Client: Which surface of the target does this minibinder cover?

Consultant: The target is a bacterial polymerase beta nucleotidyltransferase domain-containing protein. The binder lies across a largely hydrophobic helix and the neighboring strand, with charged residues around the rim. The structures and every effect on binding come from computation, not experiment.

Client: Here is the target: MRFNKIIKNLIDSLGPYNPERIYLFGSWVRDEQDDTSDIDIVLIKETNNSFFERLKEVVPYIAGINRGIDILIYTPQEFKKMLKEGNAFAEMVQDEGVIIYEKKRGRGKKMVSSSAL

And the starting binder: QNYTKEEIEFFKRLFKGMKMENGYIFGLELDDEILRQAISFVEDVAKIEGFRELAEKVKAKLEKELKKLN

Modelled complex:
């Protein structure tokens, strides 16, 4: 999938929120988007905050994007459990989604380059 | 305190898509803790102008589910 300006701006805006991984899915992955298409993402974050607290927390990080953003935020443990249990939504995100950002653990700092998509 | 139009539309889509299916909400297990967190979230969003009626309907559904567990 080709990286575009809106997705790059979204990743840059979400960086300070410190995600572990960001999935893009839905019409933007299938090249079915139009001028009114919302951007569908799942964000993986290490946090002790509740699911609903995360939704309020993330709002400032997506507010500047000139497009509707549909975002759900799961911990790594929550998403792994959903996959283990055969959750259809989680499976669709993993199987059909595109990882547009992933934090590299361990040594050094890394960022996903725009050419890696 | 003041949300953008885009943020308000995000909350509207979230509420309209909120379903408690087969013991799950957003793919997470329904239990006492997540239901209380959901109710608290809905109460905060109800303070947004224009959301009170939608938020009250959603809250009523969540409270019914909470009563079933207790």
């Amino acid at each position: 999938m080709r990286f575009n300006k809106i997705i790059k701006n979204l990743i840059d805006s979400l960086g300070p929120y410190n995600p572990e991984r960001i999935y893009l899915f839905g019409s933007w992955v299938r090249d079915e988007q139009d001028d009114t298409s919302d951007i569908d993402i799942v964000l993986i974050k290490e946090t002790n905050n509740s699911f609903f607290e995360r939704l309020k927390e993330v709002v400032p990080y997506i507010a500047g994007i000139n497009r509707g953003i549909d975002i759900l935020i799961y911990t790594p443990q929550e998403f792994k459990k959903m996959l283990k249990e055969g959750n259809a939504f989680a499976e669709m995100v993993q199987d059909e989604g595109v990882i547009i950002y992933e934090k590299k653990r361990g040594r050094g700092k890394k960022m996903v380059s725009s050419s890696a998509l | 305190q003041n949300y953008t139009k885009e943020e308000i539309e995000f909350f509207k889509r979230l509420f309209k898509g909120m379903k408690m299916e087969n013991g799950y909400i957003f793919g997470l297990e329904l239990d006492d803790e997540i239901l209380r967190q959901a109710i608290s979230f809905v109460e905060d969003v109800a303070k947004i102008e224009g959301f009170r009626e939608l938020a009250e309907k959603v809250k009523a559904k969540l409270e019914k589910e909470l009563k079933k567990l207790n």

What does F10K do in the binder's first helix?

Consultant: F10 rests against target L55, V59 and I71. The replacement ranks far worse. Lysine reaches target I62, A63 and I69 instead and hydrogen-bonds to the I65 backbone, which apparently does not repay the loss of the ring in this setting.

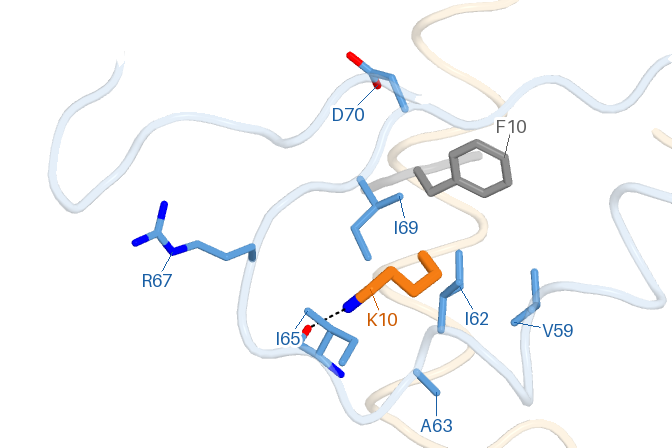
F10K near target V59, I62, A63 and I69, with the old side chain gray, the new one orange and target residues blue. Throughout, dashed lines are the polar contacts of just the one model drawn; the discussion ignores those that don't recur across predictions.

Client: What about Q37I, in the second helix?

Consultant: Q37 touches target S50. This variant ranks far worse too, and cannot be placed reliably on the target. The position may prefer a polar side chain to a branched hydrophobic one.

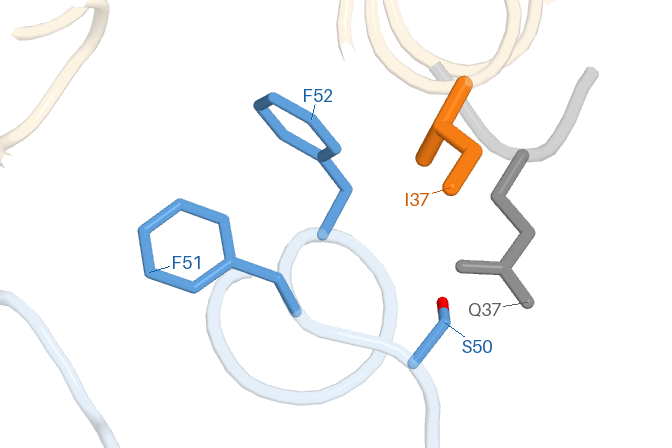
Q37I beside target S50, F51 and F52.

Client: And F10I with F11W?

Consultant: F10 has its hydrophobic patch, while F11 only grazes target V59. The pair is predicted to bind much more weakly. I10 meets target V59 and I62 but misses L55 and I71, and W11 merely brushes L55 and K56, so the added bulk probably replaces little of what is lost.

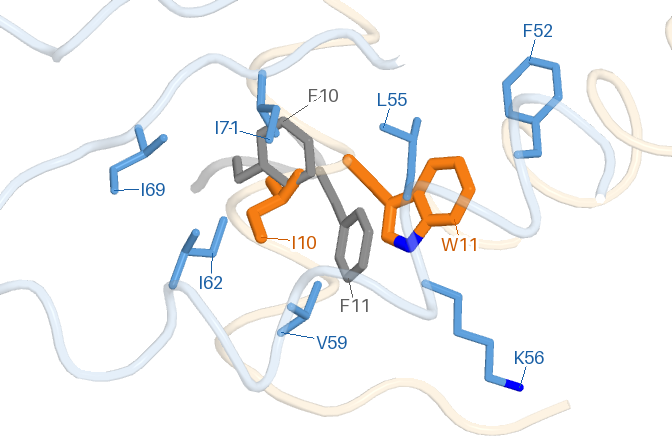
F10I and F11W with target L55, K56, V59 and I62.

Client: How do L14V and A38V fare together?

Consultant: L14, in the first helix, contacts target L55, and A38, in the second, contacts target F52. They rank far worse. Both valines keep those partners, but binder F41 loses its contact with target K56. Valine may fit poorly at either site.

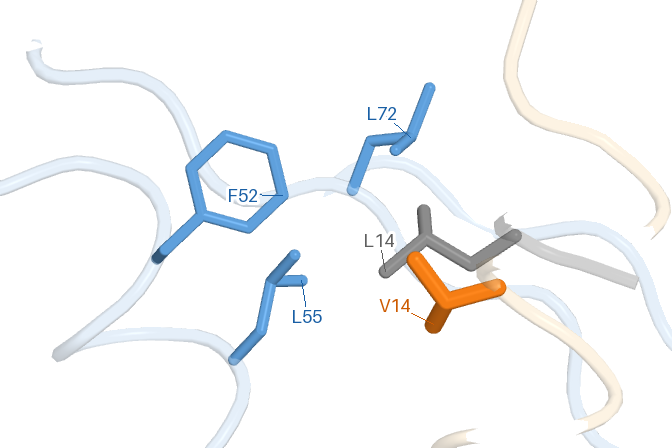
L14V near target F52, L55 and L72.

Client: What happens with the charge reversal R13E?

Consultant: From the first helix, R13 forms salt bridges with target D38 and D70 and a hydrogen bond to the I69 backbone. Glutamate ranks worse. It puts a negative charge beside both aspartates, likely turning attraction into repulsion.

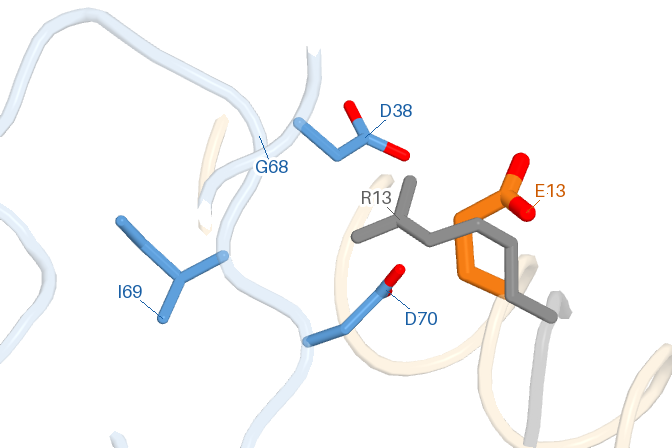
R13E with target D38, I69 and D70.

Client: What about Y24K and L28Y in the binder's loop?

Consultant: Y24 skims target E85, and L28 lies against target F51, Y74 and E78. Predicted binding is weaker. K24 just reaches target N87, while Y28 keeps leucine's partners and adds hydrogen bonds to target R54 and E78. These contacts do not explain the decline.

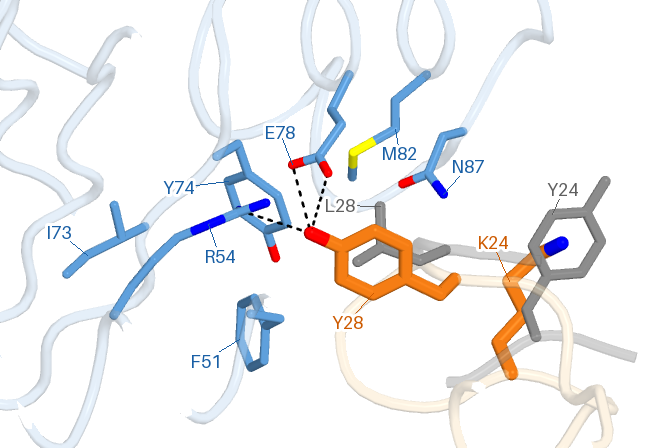
L28Y and Y24K with target F51, R54, Y74, E78 and N87.

Client: And G27Q with D44Q?

Consultant: G27, in the loop, lightly touches target M82 and N87, and D44, in the second helix, forms a salt bridge with target K56. The variant ranks far worse, with no dependable placement. Crowding at the loop, loss of the charge pair, or both could be responsible.

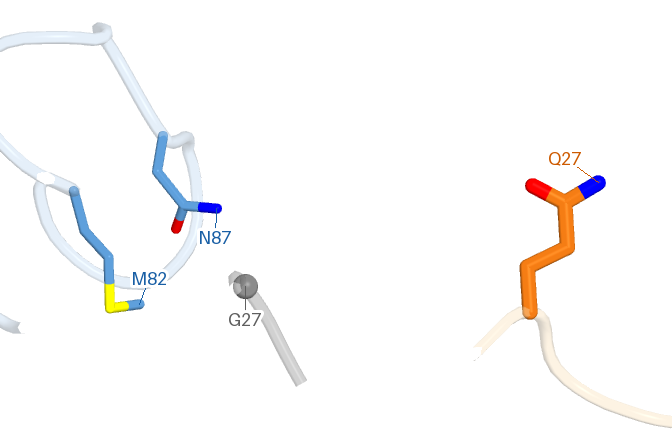
G27Q near target M82 and N87, with the variant laid onto the earlier design's pose.

Client: How does R13Y compare?

Consultant: It removes the arginine that pairs with target D38 and D70, and is predicted to bind much more weakly. Tyrosine contacts and hydrogen-bonds to D70, but both salt bridges and the bond to the target I69 backbone disappear. A neutral ring seems a poor match for this acidic spot.

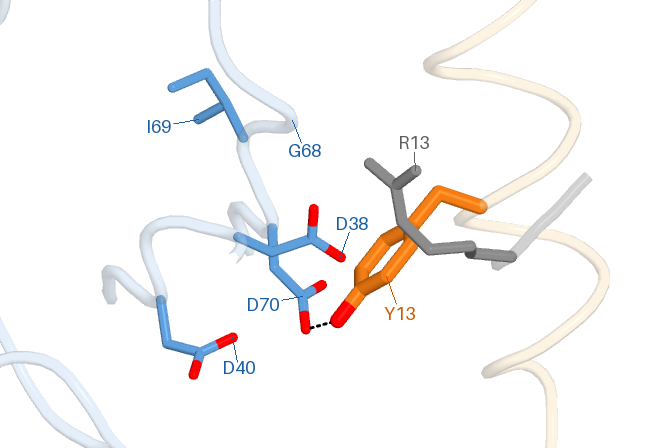
R13Y beside target D38, I69 and D70.

Client: What does F15L do?

Consultant: F15 sits in the first helix without any consistent target contact. The replacement ranks better, displacing the start as the best design so far. Leucine makes no consistent contact either, but binder E6 now meets target R67 and G68, binder M18 meets target F52, and binder F10 leaves target V59. A smaller side chain may let the helix settle differently.

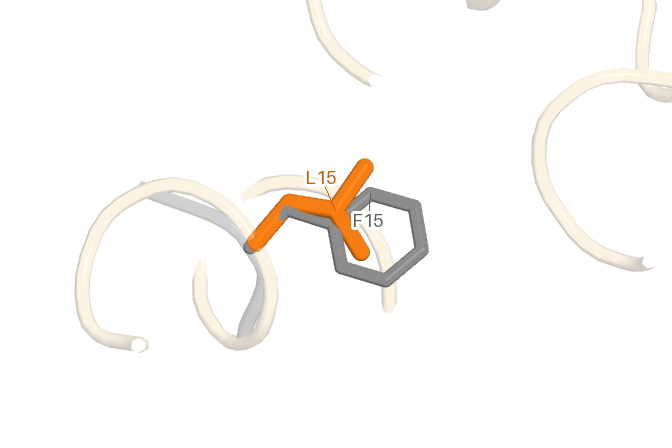
F15L, with no target residue close enough to be drawn.

Client: With L15 in place, what does F10K do?

Consultant: Here F10 lies against target D70 and I71. Lysine ranks far worse. It contacts target V59, I62 and A63 and bonds to the I65 and R67 backbones, while binder E6 trades its new contacts for target A63. With the rest of the helix unchanged, those bonds seem not to make up for the ring.

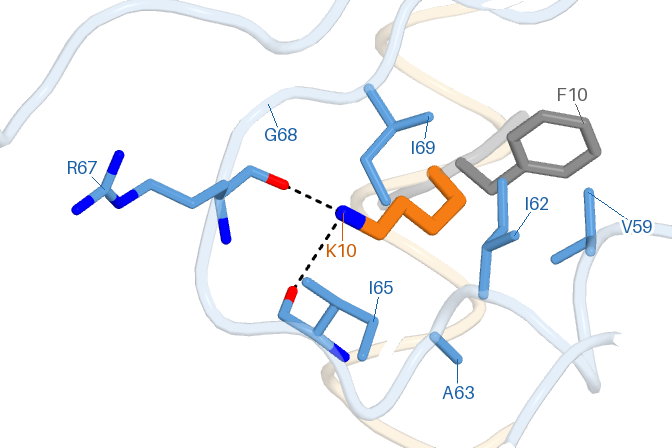
F10K near target V59, I62, I65 and R67, with the old binder laid onto the new pose.

Client: And F10K together with L14I?

Consultant: F10 again starts against target D70 and I71, and L14 against target L55. This pair is predicted to bind more tightly, and both replacements are kept. K10 runs along target V59, I62, A63 and I69 and bonds to the I65 and R67 backbones, while I14 still touches target L55.

Only L14I separates this trial from the previous one, so it makes the difference when lysine is present. Sitting one helical turn away, isoleucine may help the lysine seat, though its effect alone is unknown.

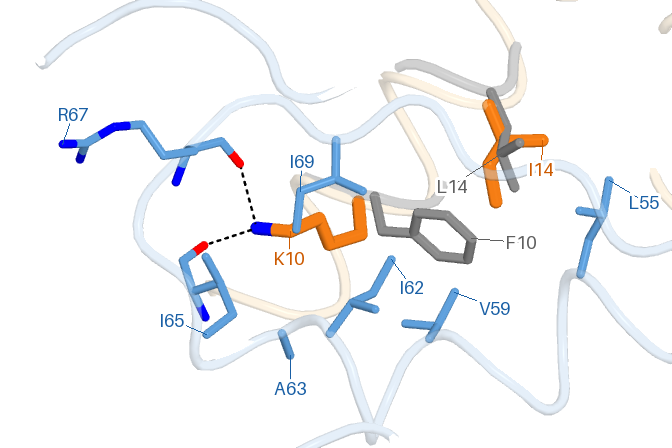
F10K and L14I with target L55, V59, I62 and I69, with the old binder laid onto the new pose.

Client: What about A38L with F41Y?

Consultant: Both second-helix residues touch target F52, and F41 also reaches target K56. The result ranks far worse and has no trustworthy bound arrangement. Larger side chains may crowd F52, but neither replacement can be singled out.

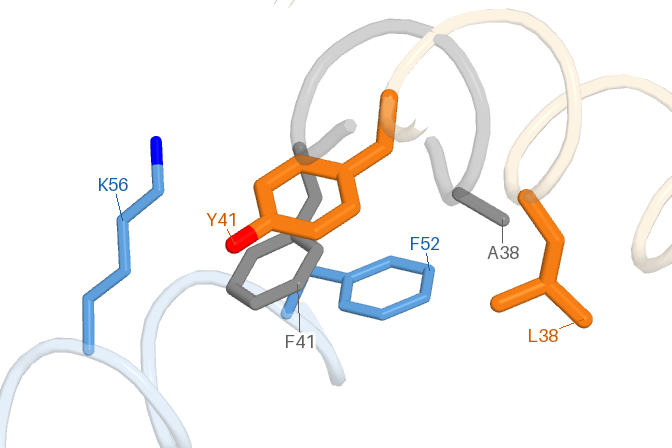
F41Y and A38L beside target F52 and K56.

Client: And I8R with F51L, at the binder's own position 51?

Consultant: I8, in the first helix, and F51, in the third, have no lasting contact with the target. The pair ranks better and gives the best design so far. Neither new residue engages the target, so contacts offer no explanation. An effect on the binder's own fold is possible.

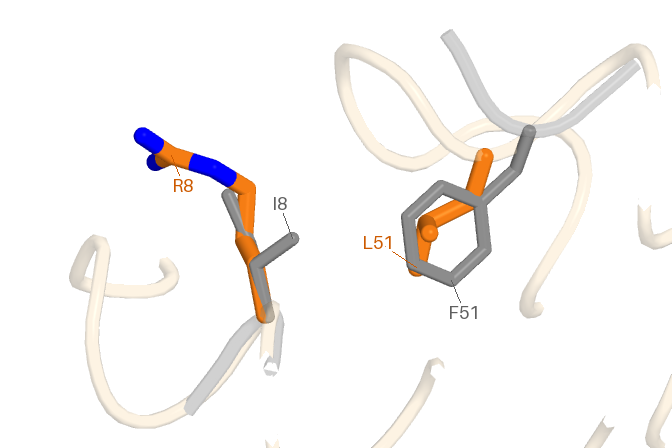
Binder replacements I8R and F51L, with no target residue near enough to show.

Client: How do G27P and Q37E fare on that design?

Consultant: The G27 backbone hydrogen-bonds to target N87, and Q37 now only grazes target S50, F51 and F52. Binding is predicted to be much weaker. Proline lies against target F51 and Y74, and E37 stays marginal. Binder F26 loses target L55 and L72 and its backbone bond to Y74, suggesting that proline distorts the loop, although glutamate may contribute.

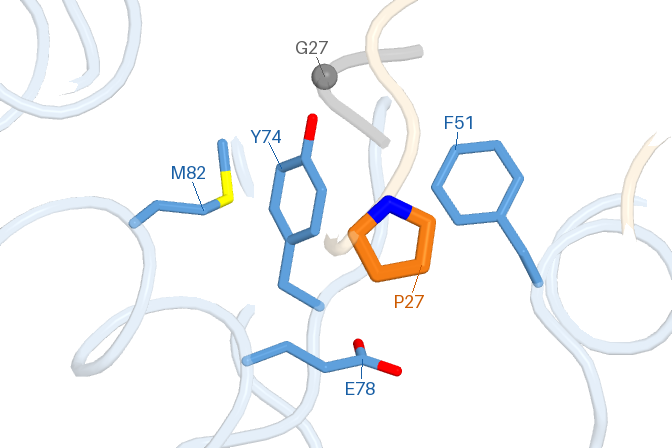
G27P near target F51 and Y74, with the old binder laid onto the new pose.

Client: What about K10Q with Q37D?

Consultant: K10 has its hydrophobic contacts and bonds to the target I65 and R67 backbones, while Q37 makes only glancing contact. They rank about the same and are not kept. Q10 touches target V59 and I62 and bonds to the I69 backbone. D37 bonds to target S50 and the F51 and F52 backbones, as aspartate often does at the start of a helix. A gain at one site could be masking a loss at the other.

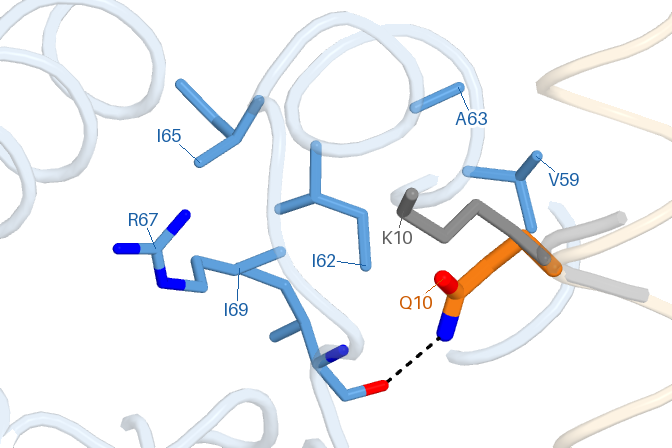
K10Q with target V59, I62, I65, R67 and I69.

Client: And F26L with A38R?

Consultant: Loop residue F26 nestles among target F51, F52, L55 and L72, with its backbone bonded to target Y74, and A38 adjoins target F52. This ranks far worse, and how it would sit is uncertain. Leucine may underfill the ring's space, or arginine may be too large and polar beside F52.

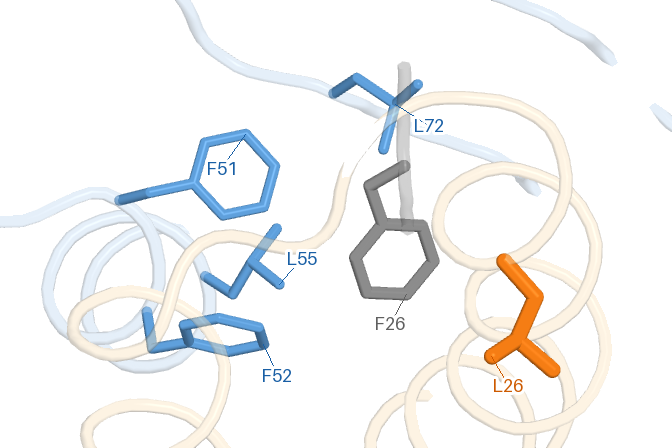
F26L among target F51, F52, L55 and L72, with the variant laid onto the earlier design's pose.

Client: What do E6Y and I34V do?

Consultant: E6, in the first helix, contacts target A63, and I34, in the second, brushes target F52. Predicted binding is essentially unchanged, so neither is carried forward. Both keep the same partners, though binder L28 loses target M82. These positions look peripheral.

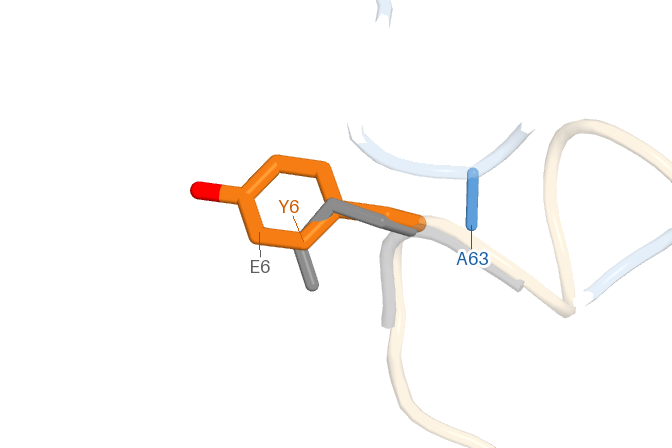
E6Y beside target A63.

Client: Which design is best overall?

Consultant: The one carrying I8R, F10K, L14I, F15L and F51L. It ranks far better than the start, and its interface is predicted with confidence. Its sequence is: QNYTKEEREKFKRILKGMKMENGYIFGLELDDEILRQAISFVEDVAKIEGLRELAEKVKAKLEKELKKLN

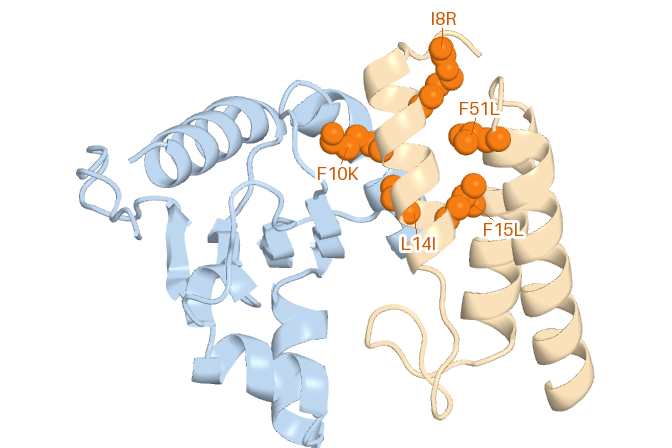
The final complex, with the target pale blue, the binder pale orange and side chains that differ from the start as orange spheres.

Client: So what does this target want from a binder?

Consultant: On the first helix, the predictions favor arginine at 13, facing target D38 and D70, and a hydrophobic residue at 14, against target L55. Position 10 depends on its neighbors: lysine, offering a nonpolar stem and a tip that bonds to the target backbone, is favored with I14 but not L14. Away from the interface, they favor L15, and R8 with L51 as a pair.

In the loop, they favor phenylalanine at 26 in the hydrophobic cluster around target F51 and F52, glycine at 27, and leucine at 28 against target Y74. On the second helix, they favor a polar residue at 37, small A38 and aromatic F41 around target F52, and acidic D44 opposite target K56. Most of these loop and second-helix preferences rest on paired replacements, so they are less certain individually.

They argue against removing the positive charge at binder position 13, putting isoleucine at 37, stiffening or crowding the loop, and adding bulk beside target F52.